Substitutions in a nanobody against the OCT domain of Obg

A helical surface that mixes hydrophobic and charged side chains sets a binder two tasks: it must cover the nonpolar atoms closely, and it must leave the polar groups among them with either a partner or access to water. A nanobody (VHH) faced such a surface on the OCT domain of the GTPase Obg from Dehalococcoides mccartyi. All structures and binding effects described here were computed, not measured.

Target sequence: PAPKGKMGFRITRLEDGWQVEAPEIERIIEHSDIEDPEVRRQVMVLLKHRSVQQSLIKSGAVIGQKIITGRMEWYL

Starting nanobody: EVQLVESGGGLVQPGGSLTLSCAASGFTVSDRPTAWYRQAPGKKRELVAGIILEGALFYADSVKGRFTISRDNAKNSVYLQMNSLRAEDTAVYYCAANLRGNYLITNMKYWGQGTLVTVSS

This is the structural model for those sequences.
């Protein structure tokens, strides 16, 4: 599915968490060693910069829920 | 030719402040990730602060609230304002930048020679 267009990301509820689609960030994740803690911290900074965490909370996400962005799993 | 030249290091007392500058030539700082790293004797080089995609900023936990990274695109320069300095901030500070098309501060390609910051009473 296409991005929403406004912030360049889309949030979808899953049965056990949420999915965040953000094409440019997903390309970064695809080409990065996401097991490296410094890489993960930088990706989290990018997500925060676009207010992704804030948008998830507004959509009903709860602290501790699993979020998937590309192949990266992270927790709110 | 690509160059990064750090300046502004020196001796400062605990609690003091210092501004580091990094002048870049041969490339434009605004279109690639840039960062400050530091290396204390006997320790691995560590990331201190960085500017990444869309101008997003990040800081190591040990410097958050005390250090500020900034960029002046007109001067093609990157700065590190260091406040409330502590003995453990003593290190050689390096400016680094990556290739165009890289979005993260990993495997940095361009490095300056470093500038020494000593925090001592």
């Amino acid at each position: 599915p296409a991005p929403k267009g406004k912030m360049g990301f889309r949030i979808t509820r899953l049965e056990d968490g949420w999915q965040v689609e953000a094409p440019e960030i997903e390309r970064i994740i695809e080409h990065s060693d996401i097991e490296d803690p410094e890489v993960r911290r930088q990706v989290m900074v990018l997500l925060k910069h676009r207010s992704v965490q804030q948008s998830l909370i507004k959509s009903g996400a709860v602290i501790g829920q699993k979020i998937i962005t590309g192949r990266m799993e992270w927790y709110l | 030719e690509v160059q990064l030249v750090e300046s502004g290091g020196g001796l400062v007392q605990p609690g003091g402040s210092l501004t580091l500058s990094c002048a870049a030539s041969g490339f434009t700082v605004s279109d690639r990730p840039t960062a400050w790293y530091r290396q204390a004797p006997g320790k691995k080089r560590e990331l201190v602060a960085g500017i990444i995609l869309e101008g997003a900023l990040f800081y190591a936990d040990s410097v958050k609230g005390r250090f500020t990274i900034s960029r002046d695109n007109a001067k093609n320069s990157v700065y590190l304002q260091m406040n409330s300095l502590r003995a453990e901030d003593t290190a050689v500070y390096y400016c680094a930048a990556n290739l165009r098309g890289n979005y993260l501060i990993t495997n940095m390609k361009y490095w300056g020679q470093g500038t020494l910051v000593t925090v001592s009473s």

Residues are numbered sequentially along each chain, without an antibody numbering scheme. In the starting model, the binder's CDR2 lay against target Q42, V45, L46 and H49 and made polar contacts with target R41, H49 and R50, while CDR3 met target I28 and Q42. Each trial modified the best design so far, called the parent, and was judged against it.

Trial 1. The substitution I52→F changed a CDR2 isoleucine that rested on target V45 and L46. The prediction was a better binder than the parent. F52 kept both contacts and also reached target Q42, although binder L53 lost its packing against target L46. The broad aromatic ring probably covered the helix more fully, and it was carried forward.

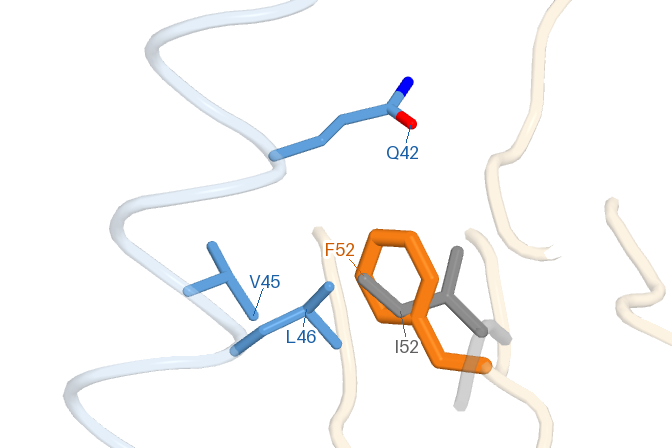
I52→F beside target Q42, V45 and L46, with the old side chain in gray, the new one in orange and target residues in blue. In every panel, a dashed line is a polar contact in that particular model; the text follows the consensus of the predictions, so the two can differ.

Trial 2. F52→I removed the ring from target Q42, V45 and L46, while I105→F changed a CDR3 residue with a backbone hydrogen bond to target Q42. When binding was computed, the pair hurt it badly. No reliable pose emerged, so the new contacts were unknown. Undoing the earlier gain probably contributed, and a bulky ring at 105 may have added strain. The parent was kept.

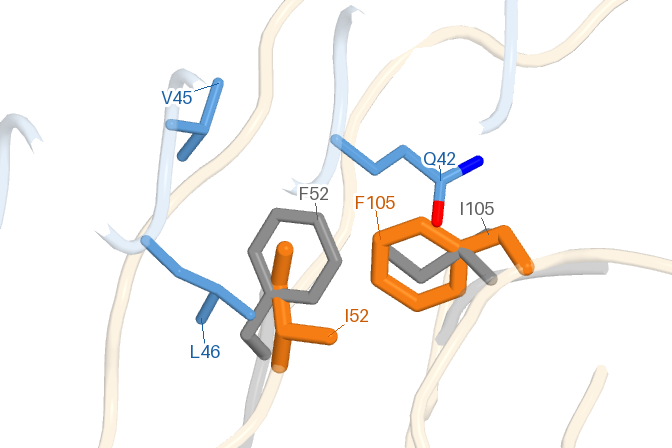
F52→I and I105→F, shown with target Q42, V45 and L46.

Trial 3. F58→H in CDR2 came with L104→S in CDR3. In the parent, F58 lay against target R41, and L104 against target I28 and V39. Predicted affinity fell far below the parent's, and the variant could not be placed with confidence. Both substitutions traded hydrophobic surface for polarity, a plausible cause, but their effects could not be separated.

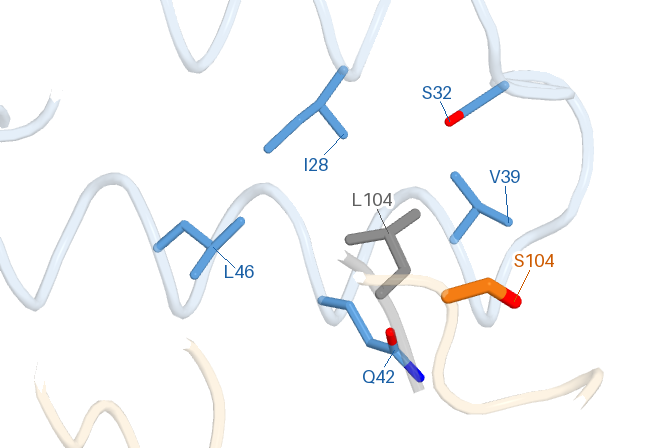
L104→S, with the variant laid onto the parent's pose, near target I28, S32, V39, Q42 and L46.

Trial 4. F52→I was paired with L57→I, altering both the ring on target Q42, V45 and L46 and a CDR2 leucine that only grazed target V45. Together, the changes decreased the binder's expected affinity. I52 packed against target L46 alone, while binder L53 picked up target L46 and binder F58 picked up target V45. These additions apparently did not make up for the missing ring, and the parent stood.

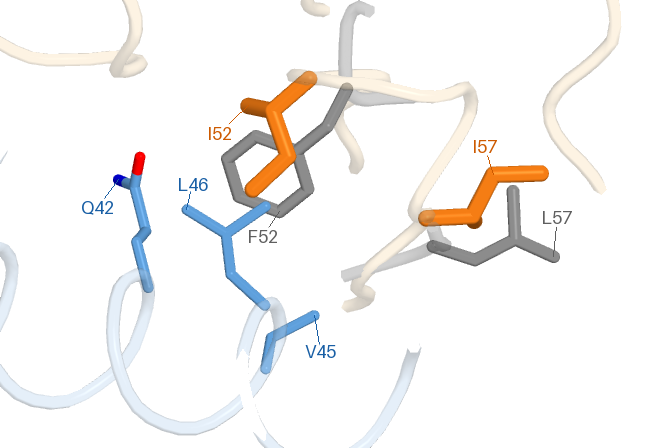
F52→I and L57→I, shown with target Q42, V45 and L46.

Trial 5. F58→W enlarged the aromatic residue on target R41, and L104→K replaced the leucine on target I28 and V39. The variant showed greatly reduced binding in the prediction and had no trustworthy pose. Burying a lysine charge against nonpolar residues is costly, and tryptophan may have been too large, so either could have been responsible.

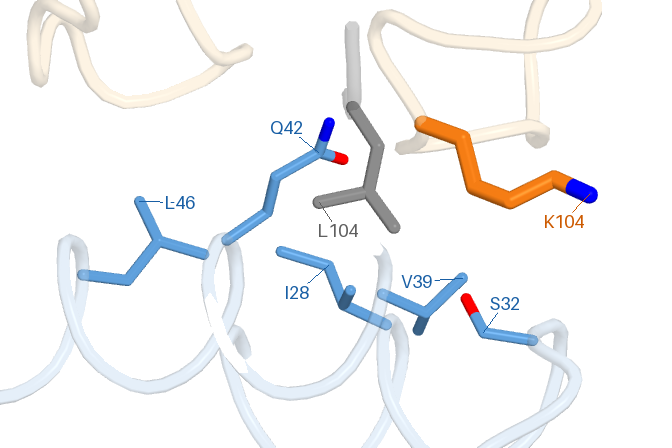
L104→K, shown with target I28, S32, V39, Q42 and L46.

Trial 6. E54→D shortened an acidic CDR2 side chain that, in this parent, only brushed target L46, H49 and R50. It seemed to help modelled binding. D54 formed a salt bridge with target R50, and met target H49 through both packing and a backbone hydrogen bond. With one methylene fewer, aspartate may have held its charge in a more useful place. The design with F52 and D54 became the parent.

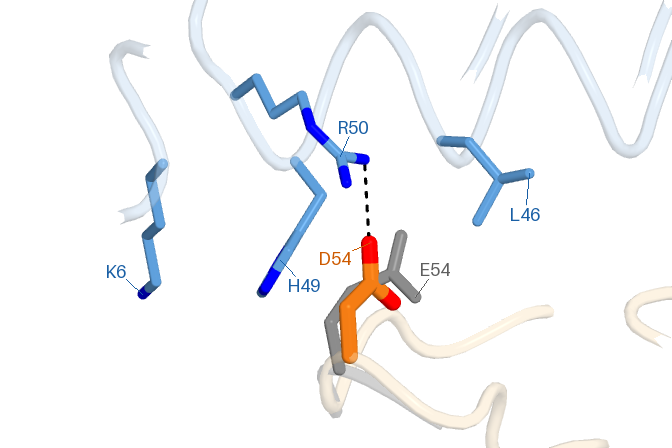
E54→D, shown with target K6, L46, H49 and R50.

Trial 7. L57→Q put a polar amide where the binder's leucine had skimmed target V45. The variant was predicted to be on par with the parent and was not adopted. Glutamine made equally little contact, which suggested that this side chain contributed little to the interface.

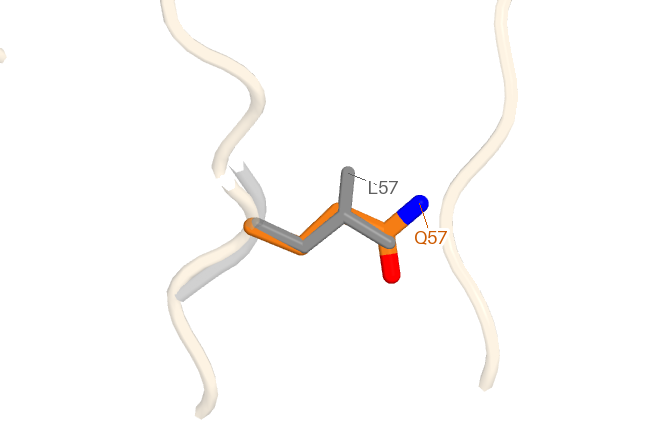
L57→Q, with no target residue close enough to be drawn.

Trial 8. N102→A and Y103→Q changed neighbours in CDR3, of which N102 had no lasting target contact and Y103 leaned on target I28. Binding was computed for the pair, which helped it. A102 still made no stable contact and Q103 still lay against target I28, so the contacts did not explain the gain. Neither substitution could be credited alone, and both were carried forward.

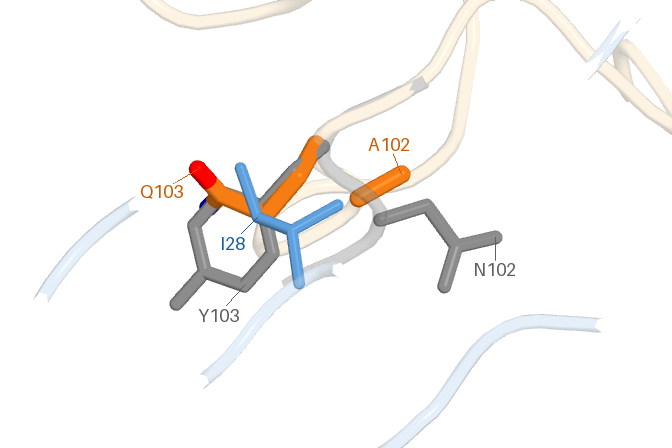
N102→A and Y103→Q, shown with target I28.

Trial 9. I105→N placed a polar side chain on the CDR3 residue with the backbone hydrogen bond to target Q42. Expected affinity dropped sharply from the parent's, and no dependable pose was found. A backbone bond does not in itself require a particular side chain, so the hydrophobic bulk of isoleucine may have supported the loop shape that allowed it.

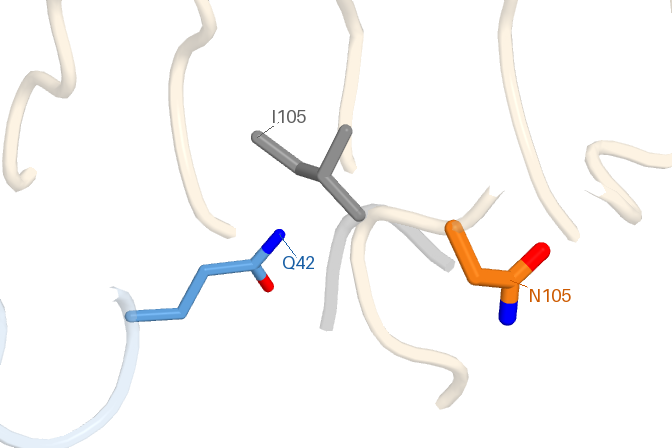
I105→N, with the variant laid onto the parent's pose, near target Q42.

Trial 10. L57→A and I105→V trimmed two binder residues, the first in marginal contact with target V45 and the second hydrogen-bonded to target Q42. The changes lowered the binder's computed affinity. A57 still grazed target V45, V105 kept the backbone bond, and binder L104 gained packing against target Q42. The contacts offered no clear cause, though lost bulk at either position could have loosened a loop.

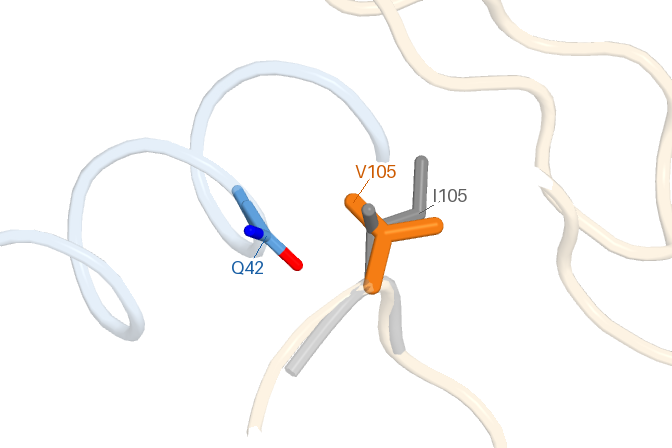
I105→V, shown with target Q42.

Trial 11. F52→M exchanged the ring on target Q42, V45 and L46 for a flexible thioether chain. This variant showed much weaker predicted binding. M52 touched the same residues, but binder L104 lost contact with target V39. A flat, rigid ring probably fitted this surface in a way that hydrophobicity alone could not reproduce.

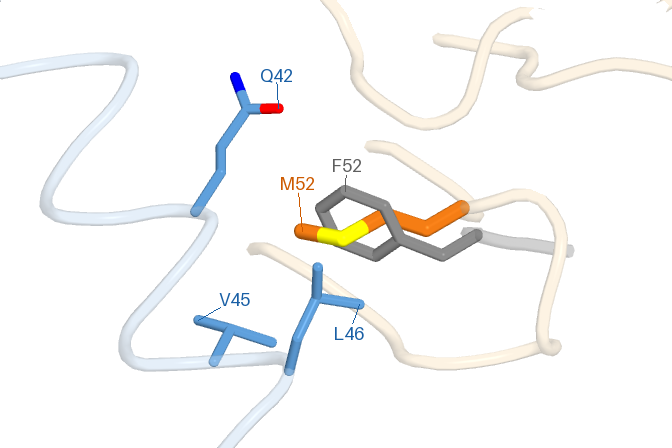
F52→M, shown with target Q42, V45 and L46.

Trial 12. D54→E lengthened the binder residue that made a backbone hydrogen bond to target H49 and a salt bridge with target R50. It appeared to hurt binding in the model. E54 kept both interactions, but its carboxylate came close to target E24. Repulsion between like charges was a likely cost, and the result agreed with the preference for aspartate in trial 6.

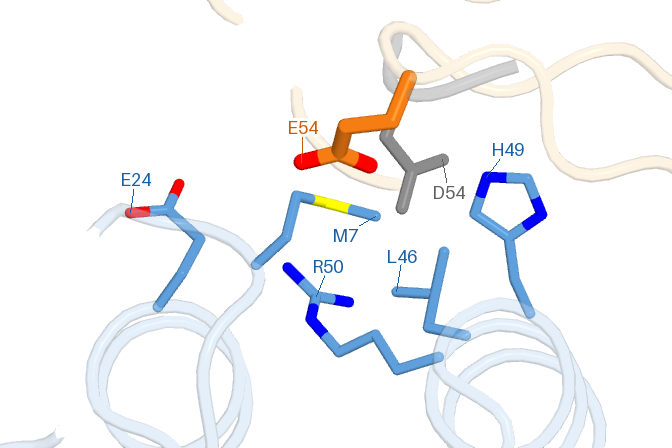
D54→E, shown with target M7, E24, L46, H49 and R50.

Trial 13. F52→L set a branched aliphatic side chain in place of the ring covering target Q42, V45 and L46. The prediction was a far poorer binder than the parent. L52 reached the same residues, and binder L104 added a contact with target Q42. As with methionine, having the same neighbours apparently did not mean fitting them equally well.

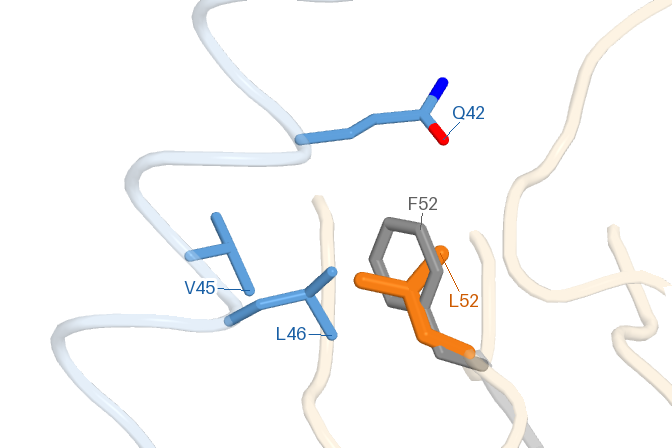
F52→L, shown with target Q42, V45 and L46.

Trial 14. L57→I, now on its own, moved the branch point of the side chain that skimmed target V45. When binding was computed, it neither helped nor hurt, and L57 stayed. I57 remained at the fringe of the interface. Although the parent had since changed, this pointed to F52→I as the likelier cause of the loss in trial 4.

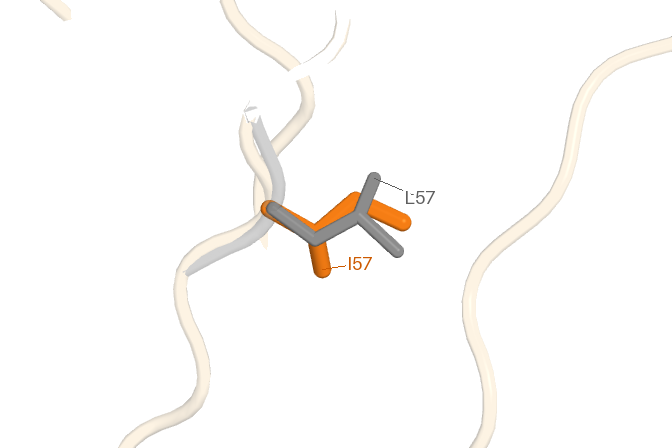
L57→I, with no target residue near enough to be drawn.

Trial 15. V29→F enlarged a CDR1 residue that had no consistent contact with the target. Predicted affinity stayed at about the parent's level. F29 did not engage the target either, which probably explained the lack of effect, and V29 was kept.

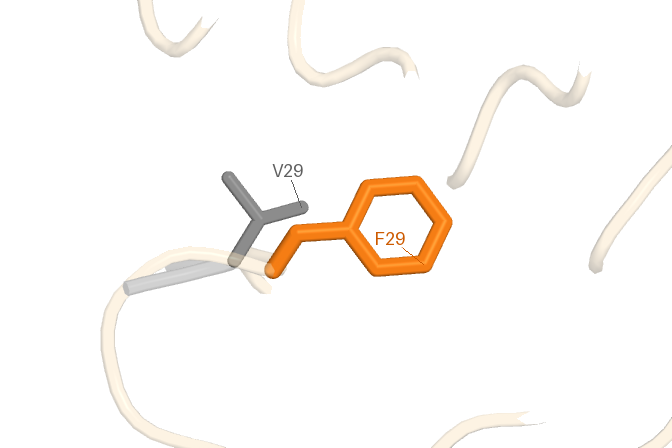
V29→F, with no target residue close enough to be shown.

Trial 16. F52→L replaced the ring on target Q42, V45 and L46, while D54→G stripped the side chain from the residue bonded to target H49 and R50. The changes greatly decreased the binder's expected affinity. L52 kept the same partners and G54 kept the backbone bond to target H49, but the salt bridge was gone. Binder L104 gained target Q42 and lost target V39. Since F52→L alone had been very costly, the share due to glycine remained unclear.

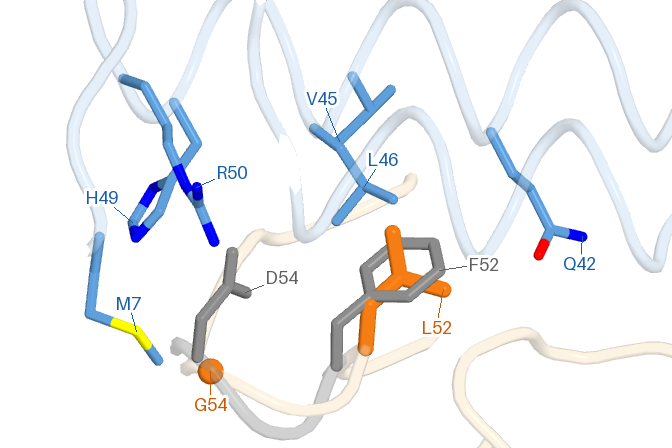
F52→L and D54→G, shown with target M7, Q42, V45, L46, H49 and R50.

Trial 17. A56→N put a larger, polar side chain where a CDR2 alanine sat against target H49. The variant showed strongly reduced binding in the calculation. N56 still touched target H49 and binder F58 gained target V45, but binder D54 lost its backbone hydrogen bond to target H49. The extra bulk may have pushed this part of the loop out of position.

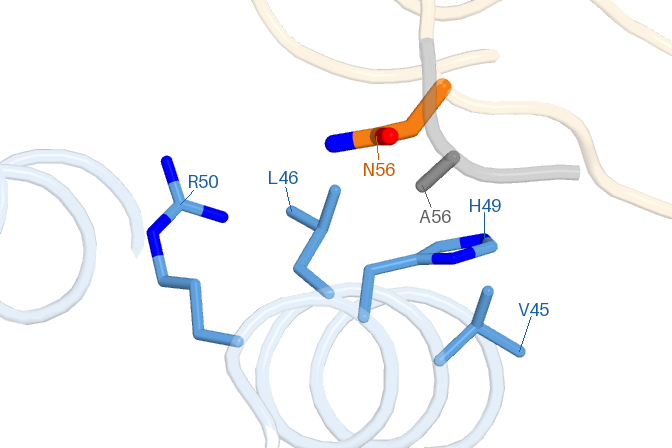
A56→N, shown with target V45, L46, H49 and R50.

The best design overall was the one from trial 8, carrying I52→F, E54→D, N102→A and Y103→Q. It was predicted to bind far better than the starting nanobody, and its interface was modelled with confidence.

Final nanobody: EVQLVESGGGLVQPGGSLTLSCAASGFTVSDRPTAWYRQAPGKKRELVAGIFLDGALFYADSVKGRFTISRDNAKNSVYLQMNSLRAEDTAVYYCAANLRGAQLITNMKYWGQGTLVTVSS

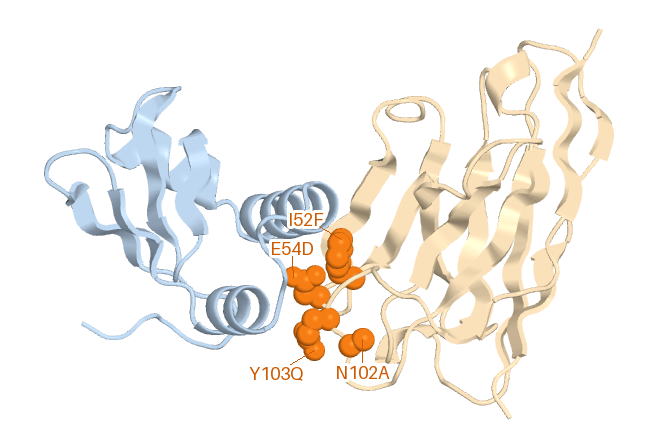
The whole final complex, with the target in pale blue, the binder in pale orange and side chains that differ from the start as orange spheres.

In the binder's CDR2, the predictions favored phenylalanine at 52, spread across target Q42, V45 and L46, over isoleucine, leucine or methionine. At 54 they favored aspartate, which paired with target R50, over glutamate, which could stray toward target E24. Small alanine at 56 suited target H49 much better than asparagine did. Binder positions 29 and 57 tolerated the single substitutions tried but offered no gain.

In CDR3, the predictions favored A102 and Q103 as a pair, leucine at 104 against target I28 and V39, and isoleucine at 105 with its backbone bond to target Q42. The case for L104, like that for keeping binder F58 against target R41, rested only on double substitutions. The changes they most clearly discouraged were losing the ring at 52, lengthening the acid at 54, and putting polar asparagine at 56 or 105.